The target is a prevent-host-death protein from an Actinomycetes bacterium. Its site is a helical surface that runs into an extended loop near the C-terminus, mixing hydrophobic and acidic side chains.

Target sequence: MSRITVTIPSSDLSRNPAKAFGLAEESPVRLTRRDGQDLVLMSEQDDNAREELLRLAAELIAVAVDDQGTLVERMVQRFSWMLALDEKAQVACTADLIRSARASFSTGARPLLLSTLDSWRETAEAIALGLDKVPVDWLDEPERVERP

The starting design, a 71-residue helical minibinder: SYERFYKILMSKSPTELARKFKIKLLQEHGIAVLLSEVVEAFEELQKLARETGDPEEVYQAFLEIYDRFKR

Co-folded model of the target and the binder:
């Protein structure tokens, strides 16, 4: 996860806390001190996202080093919400998570893995709530309107 | 009809619409999208519906949303 590094002295935080808080809400801010280590000011949301990304990396490594069962079976064992998905969707979810993990860690810049995980988990949760069994009363089939 | 879509759109919360739309995308295209992004799109669509009262215009806007997410 790449950070946009804005560096301000701690005196700027004291003089204008609202500006420093606004900067930290956008991206992590480095605070310099006369006598001490540099500190980082960041939102709780950014801190939680960093921790969640590390935990997800550990889960994916565990899946990769496990030699029992197929890859999809090992993914479902670790991400049990995938049980709500059918086999075709489980395969798609696995591929998306692996691809996004490679992108997130190789670039260091993007929480793509987290958004991919949230997208699939939200879908699985909706299915678990039975929303896949409730008719969606949409006007005509949308894909037919796409073709002139 | 466009009026049927308009009635359904205006009768449900953006979150309920978004969750059903997510399932439709999964079933038709095998993709998953963020709920928050879909909720935001349906909130904007409902706003357009309130501002215009034009079911056909609203349906065309929905098709643009559908195309955006299915990619």
């Amino acid at each position: 996860m790449s950070r946009i590094t804005v560096t301000i002295p701690s005196s700027d935080l004291s003089r204008n806390p609202a500006k420093a808080f606004g900067l930290a809400e956008e991206s992590p801010v480095r605070l310099t001190r006369r006598d001490g280590q540099d500190l980082v000011l960041m939102s709780e949301q950014d801190d939680n996202a960093r921790e969640e990304l590390l935990r997800l990396a550990a889960e994916l490594i565990a899946v990769a080093v496990d030699d029992q069962g197929t890859l999809v079976e090992r993914m479902v064992q670790r991400f049990s919400w995938m049980l709500a998905l059918d086999e075709k969707a489980q395969v798609a979810c696995t591929a998306d998570l692996i691809r996004s993990a490679r992108a997130s860690f190789s670039t260091g810049a993007r929480p793509l893995l987290l958004s991919t995980l949230d997208s699939w988990r939200e879908t699985a949760e909706a299915i678990a709530l039975g929303l896949d069994k409730v008719p969606v009363d949409w006007l005509d089939e949308p894909e037919r309107v796409e073709r002139p | 009809s466009y009026e049927r879509f308009y009635k359904i759109l205006m009768s449900k919360s953006p979150t309920e619409l978004a969750r059903k739309f997510k399932i439709k995308l999964l079933q038709e295209h095998g993709i998953a999208v963020l709920l928050s992004e879909v909720v935001e799109a349906f909130e904007e669509l409902q706003k357009l519906a309130r501002e215009t009262g034009d079911p056909e215009e609203v349906y065309q806007a929905f098709l643009e949303i559908y195309d955006r997410f299915k990619r």

Every binding effect described here, like every structure, is computed rather than measured. Each mutant is compared with the parent sequence, the best design up to that point.

## Leu34 and Asp67

Binder leucine 34 goes to glutamine, and aspartate 67 to lysine. Leu34, in a loop, lies against target Ser115 and Asp118, its backbone hydrogen bonding to Ser119; Asp67 makes no lasting contact. With these mutations, predicted affinity drops sharply. The mutant has no reliable placement on the target. Lost hydrophobic packing at position 34 is plausible, but the two effects cannot be separated.

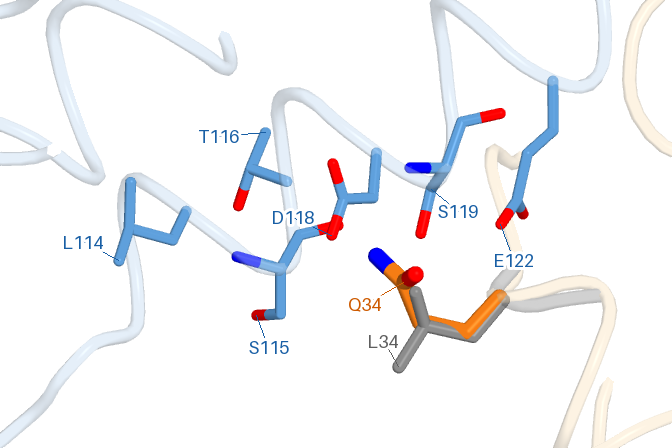
Leucine 34 (gray) to glutamine (orange), overlaid on the parent's pose, with target residues including Ser115, Asp118 and Ser119 in blue. Dashes in these pictures mark polar contacts in a single prediction; the text goes by what most predictions agree on, which may be fewer bonds.

## Tyr59

Tyrosine 59 goes to leucine in binder helix 4. The tyrosine hydrogen bonds to the backbone of target Leu139 and touches Val145. It would seem that this leaves computed affinity lower. No clear binding mode emerges, perhaps because leucine lacks both the reach and the hydroxyl.

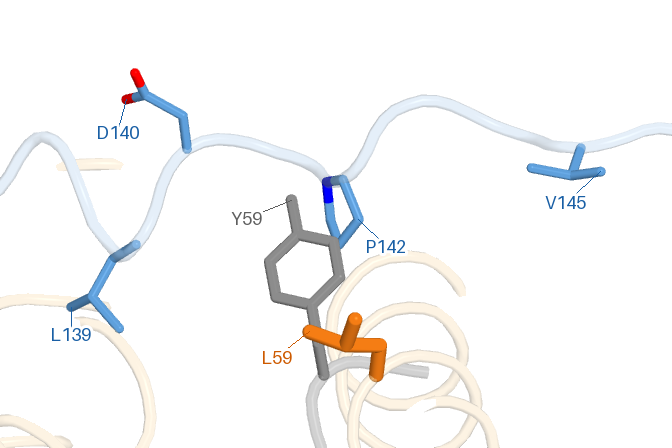
Tyrosine 59 to leucine, with target Leu139, Pro142 and Val145.

## Lys24 and Val38

Lysine 24 goes to phenylalanine in binder helix 2, and valine 38 to alanine in helix 3. Neither original residue touches the target consistently. This mutant is predicted to be a weaker binder than the parent sequence. Its position is uncertain, and the contacts do not explain the loss.

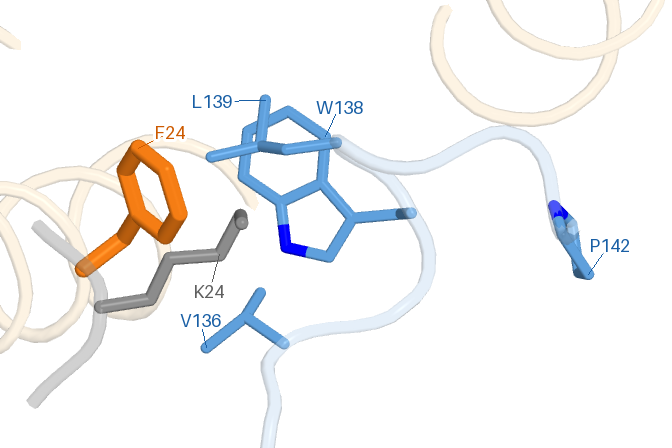
Lysine 24 to phenylalanine, with target Val136, Trp138 and Leu139.

## Leu34

Binder leucine 34, which rests on target Ser115 and Asp118, goes to isoleucine. Affinity is expected to decrease. The complex is no longer well defined. Since both residues are hydrophobic, shape probably matters: branching next to the backbone may disturb the loop's hydrogen bond to target Ser119.

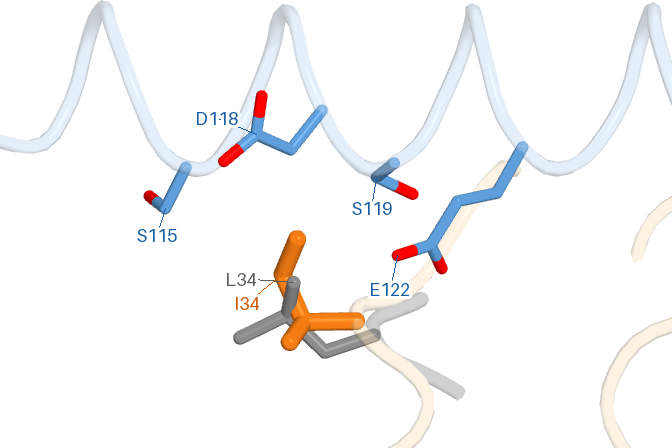
Leucine 34 to isoleucine, with target Ser115, Asp118 and Ser119.

## Ser1

Serine 1, at the binder's N-terminus and without a stable target contact, goes to tyrosine. This appears to leave modelled affinity lower. The mutant cannot be placed with confidence, and no lost contact of the serine accounts for that.

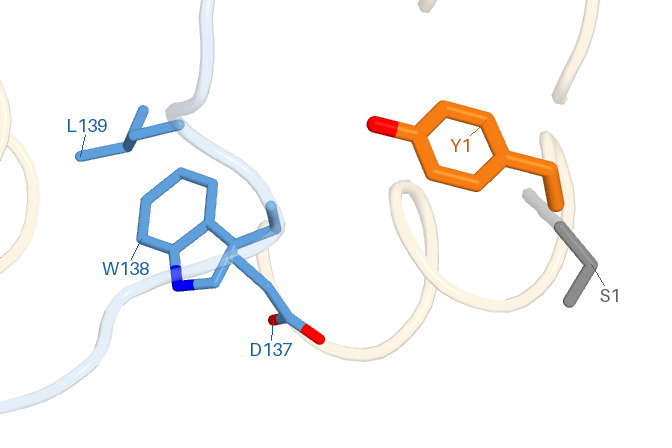
Serine 1 to tyrosine, with target Asp137, Trp138 and Leu139.

## Phe42

Phenylalanine 42 goes to tyrosine in binder helix 3, where the original ring just grazes target Trp138. The mutant is computed to bind more weakly than the parent sequence. Its docking is unresolved; possibly the added hydroxyl is unwelcome in nonpolar surroundings.

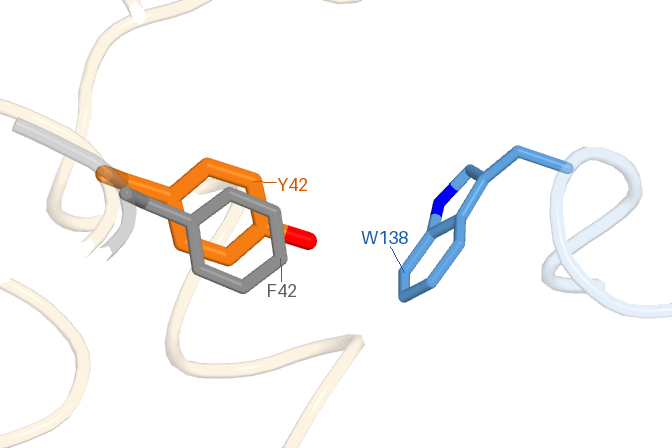
Phenylalanine 42 to tyrosine, with target Trp138.

## Lys22

Lysine 22 goes to glutamine in binder helix 2. The lysine forms a salt bridge with target Glu122 and hydrogen bonds to Thr123 and the Ser119 backbone. With this mutation, affinity is predicted to increase, and the mutant becomes the parent sequence.

Gln22 hydrogen bonds to target Glu122. Binder Arg19 gains a hydrogen bond to that residue's backbone and a salt bridge with target Glu125, while binder Phe21 meets target Leu139. The shorter, neutral side chain may let the helix settle so that its neighbours engage.

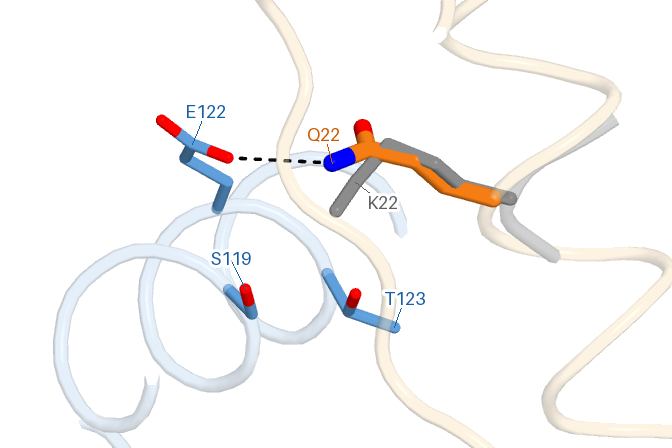
Lysine 22 to glutamine, with target Ser119, Glu122 and Thr123.

## Ile23

Isoleucine 23 goes to leucine in binder helix 2, where it sits against target Ala126, Leu131 and Asp132. The swap would seem to leave predicted affinity lower. Leu23 keeps those partners, but binder Leu35 loses its packing against target Glu122, while binder Arg4 picks up target Trp138. The patch may fit isoleucine's shape more closely.

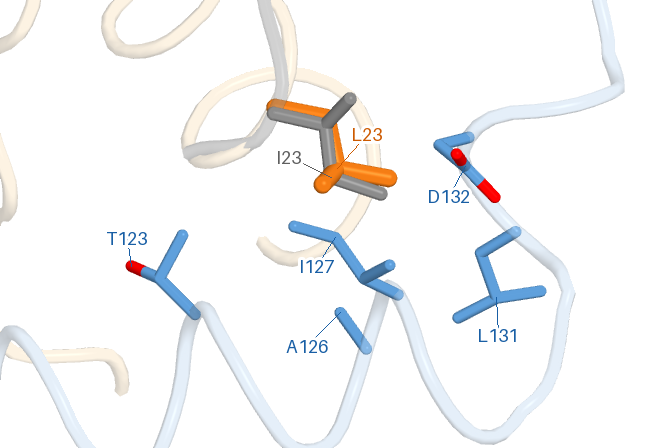
Isoleucine 23 to leucine, with target Ala126, Leu131 and Asp132.

## Ile23 again

The same binder isoleucine 23, facing target Ala126 and Leu131, now goes to glutamine. This mutant is modelled as a far weaker binder than the parent sequence. It finds no convincing orientation, probably because burying an amide against this largely nonpolar patch is costly.

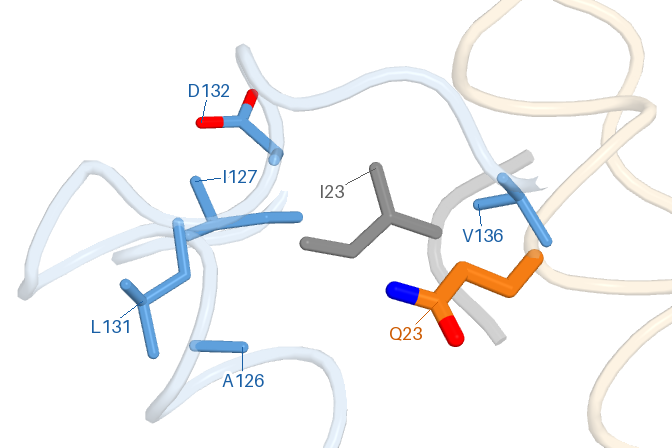
Isoleucine 23 to glutamine, with target Ala126, Ile127 and Leu131.

## Leu34 again

Binder leucine 34 goes to methionine. In the current parent it touches target Asp118 and retains its backbone hydrogen bond to Ser119. Affinity is expected to fall steeply. The binding geometry becomes uncertain. Methionine is hydrophobic but longer and more flexible, which again suggests a need for leucine's particular shape.

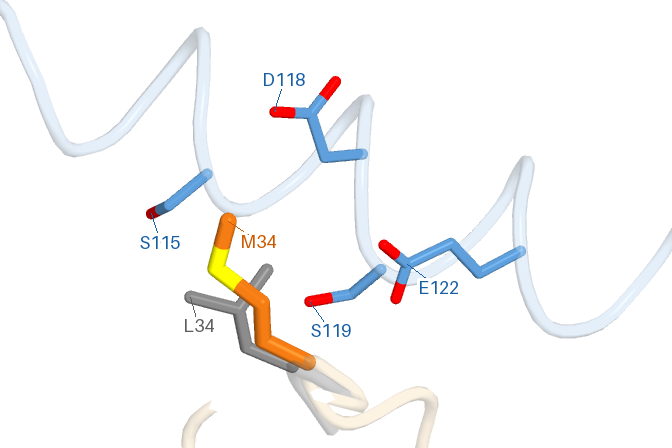
Leucine 34 to methionine, with target Ser115, Asp118 and Ser119.

## Leu34 and Leu35

Binder leucine 34 goes to isoleucine, and leucine 35 to phenylalanine. Leu34 meets target Asp118 and Ser119; Leu35, in helix 3, leans on target Glu122 and hydrogen bonds to it through the backbone. Together the mutations appear to leave computed affinity much lower. No dependable complex results. Isoleucine was already unfavourable in the earlier parent, and the bulky ring may add strain, though it is not tested alone.

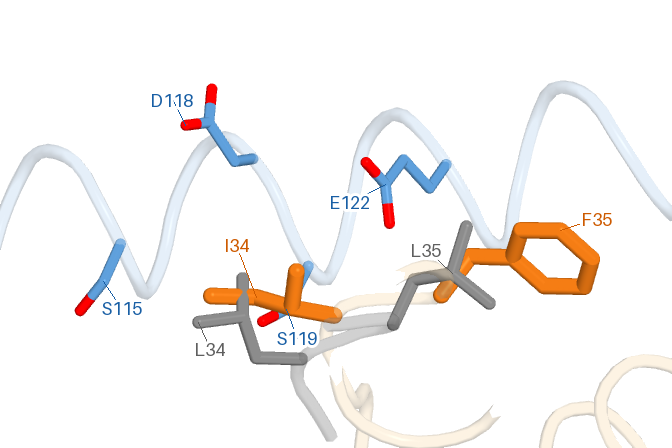
Leucine 34 to isoleucine and leucine 35 to phenylalanine, with target Asp118, Ser119 and Glu122.

## Arg4 and Phe62

Arginine 4 goes to leucine in binder helix 1, and phenylalanine 62 to tyrosine in helix 4. Arg4 forms a salt bridge with target Asp137, and Phe62 touches target Leu139. The double mutant is predicted to be a stronger binder than the parent sequence, and both mutations are carried forward.

Leu4 has no persistent target contact. Tyr62 keeps the packing and adds a hydrogen bond to the backbone of target Leu139, as does binder Lys24. Satisfying exposed loop backbone may outweigh the lost salt bridge, but neither mutation can be credited alone.

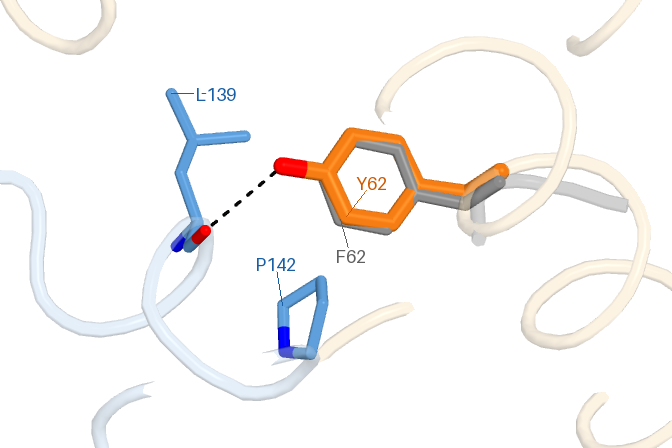
Phenylalanine 62 to tyrosine, with target Leu139 and Pro142.

## Val33

Valine 33 goes to glutamate in the binder loop, where the valine only brushes target Ser119 and Glu122. With glutamate here, predicted affinity decreases greatly. The mutant has no settled position, possibly because target Glu122 and nearby Asp118 repel the new charge.

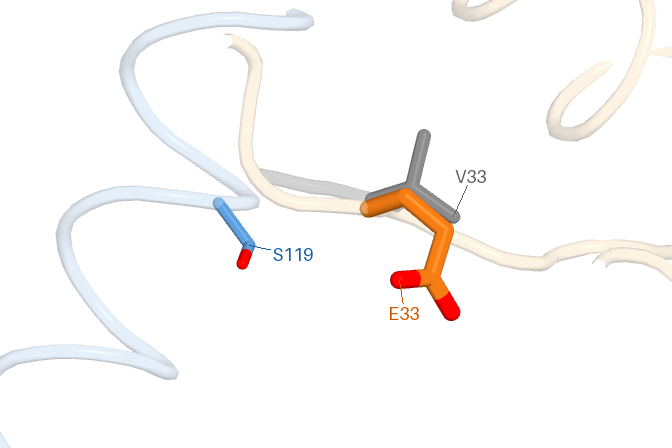
Valine 33 to glutamate, with target Ser119.

## Lys20

Lysine 20, which touches target Val136 from binder helix 2, goes to leucine. It would seem that this leaves modelled affinity higher, and Leu20 joins the parent sequence.

The leucine contacts target Leu131, Val134 and Val136, a hydrophobic cluster that probably suits it better than a charged residue. Binder Arg19 now reaches target Ala126. Binder Phe21 and Lys24 replace Ile8 and Leu17 against target Trp138, and Lys24 gives up its hydrogen bond to target Leu139.

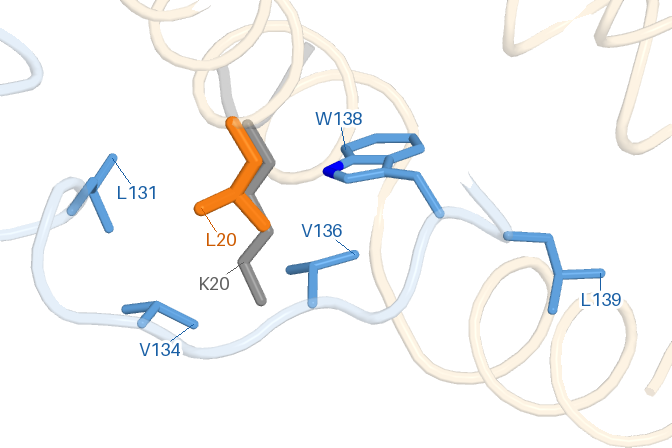
Lysine 20 to leucine, with target Leu131, Val134 and Val136.

## Lys24 and Ala32

Binder lysine 24 goes to histidine, and alanine 32 to proline. Lys24 lies along target Trp138 and pairs with Asp140; Ala32, in the loop, nestles against target Ser119 and Trp120. This mutant is computed to bind far more weakly than the parent sequence.

His24 touches target Leu139 instead, with no salt bridge. Pro32 keeps alanine's partners, but binder Leu34 loses its hydrogen bond to target Ser119, and binder Leu26 leaves target Ala89. The lost charge pair, a distorted loop, or both could be responsible.

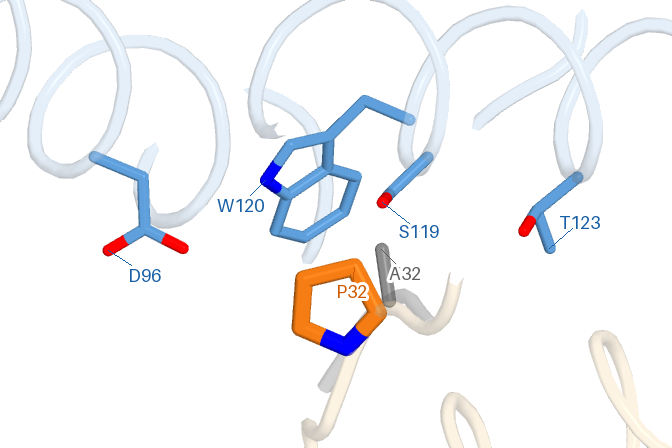
Alanine 32 to proline, with target Ser119, Trp120 and Thr123.

## Phe5 and Leu20

Binder phenylalanine 5 goes to tyrosine, and leucine 20 to valine. Phe5, in helix 1, touches target Leu139, while Leu20 spans target Leu131, Val134 and Val136. The pair appears to leave predicted affinity much lower.

Tyr5 adds contact with target Trp138, which binder Phe21 and Lys24 lose, and Val20 reaches only target Val136. Valine may be too short to cover the cluster, although the tyrosine could also contribute.

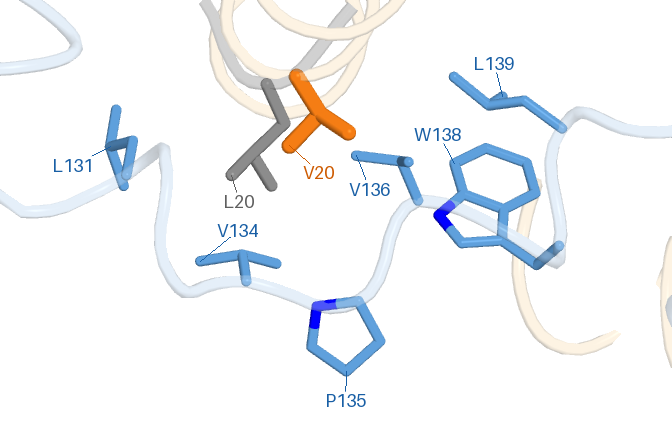
Leucine 20 to valine, with target Leu131, Val134 and Val136.

## What the target wants

The best design carries lysine 22 to glutamine, arginine 4 to leucine, phenylalanine 62 to tyrosine and lysine 20 to leucine. It is predicted to bind far better than the start, with a confidently modelled interface.

Its sequence: SYELFYKILMSKSPTELARLFQIKLLQEHGIAVLLSEVVEAFEELQKLARETGDPEEVYQAYLEIYDRFKR

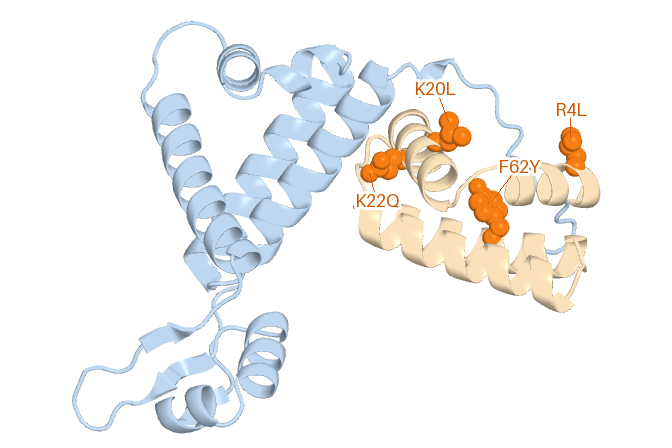
The final complex, with the target pale blue, the binder pale orange and the mutated side chains as orange spheres.

The predictions favor an interface built around binder helix 2. Leu20 and Ile23 provide well-fitted hydrophobic side chains for the target patch of Ala126, Ile127, Leu131, Val134 and Val136, while binder Leu26 covers target Trp120. Neutral glutamine is preferred to lysine at binder position 22, even beside target Glu122. In the following binder loop, leucine is favored over every replacement tried at position 34, with its backbone bonded to target Ser119.

Along the target's loop, the favored design surrounds Trp138 and Leu139 with aromatic rings: binder Phe5, Phe21, Phe42, Tyr59 and Tyr62. Here it is Tyr59 that hydrogen bonds to the target backbone, while binder Lys24 pairs with target Asp140.

The predictions argue against glutamine or even leucine at binder position 23, an acid at 33, leucine at 59, and tyrosine at 1 or 42. Valine at 20, histidine at 24 and proline at 32 are also suspect, though each appears only in a double mutant.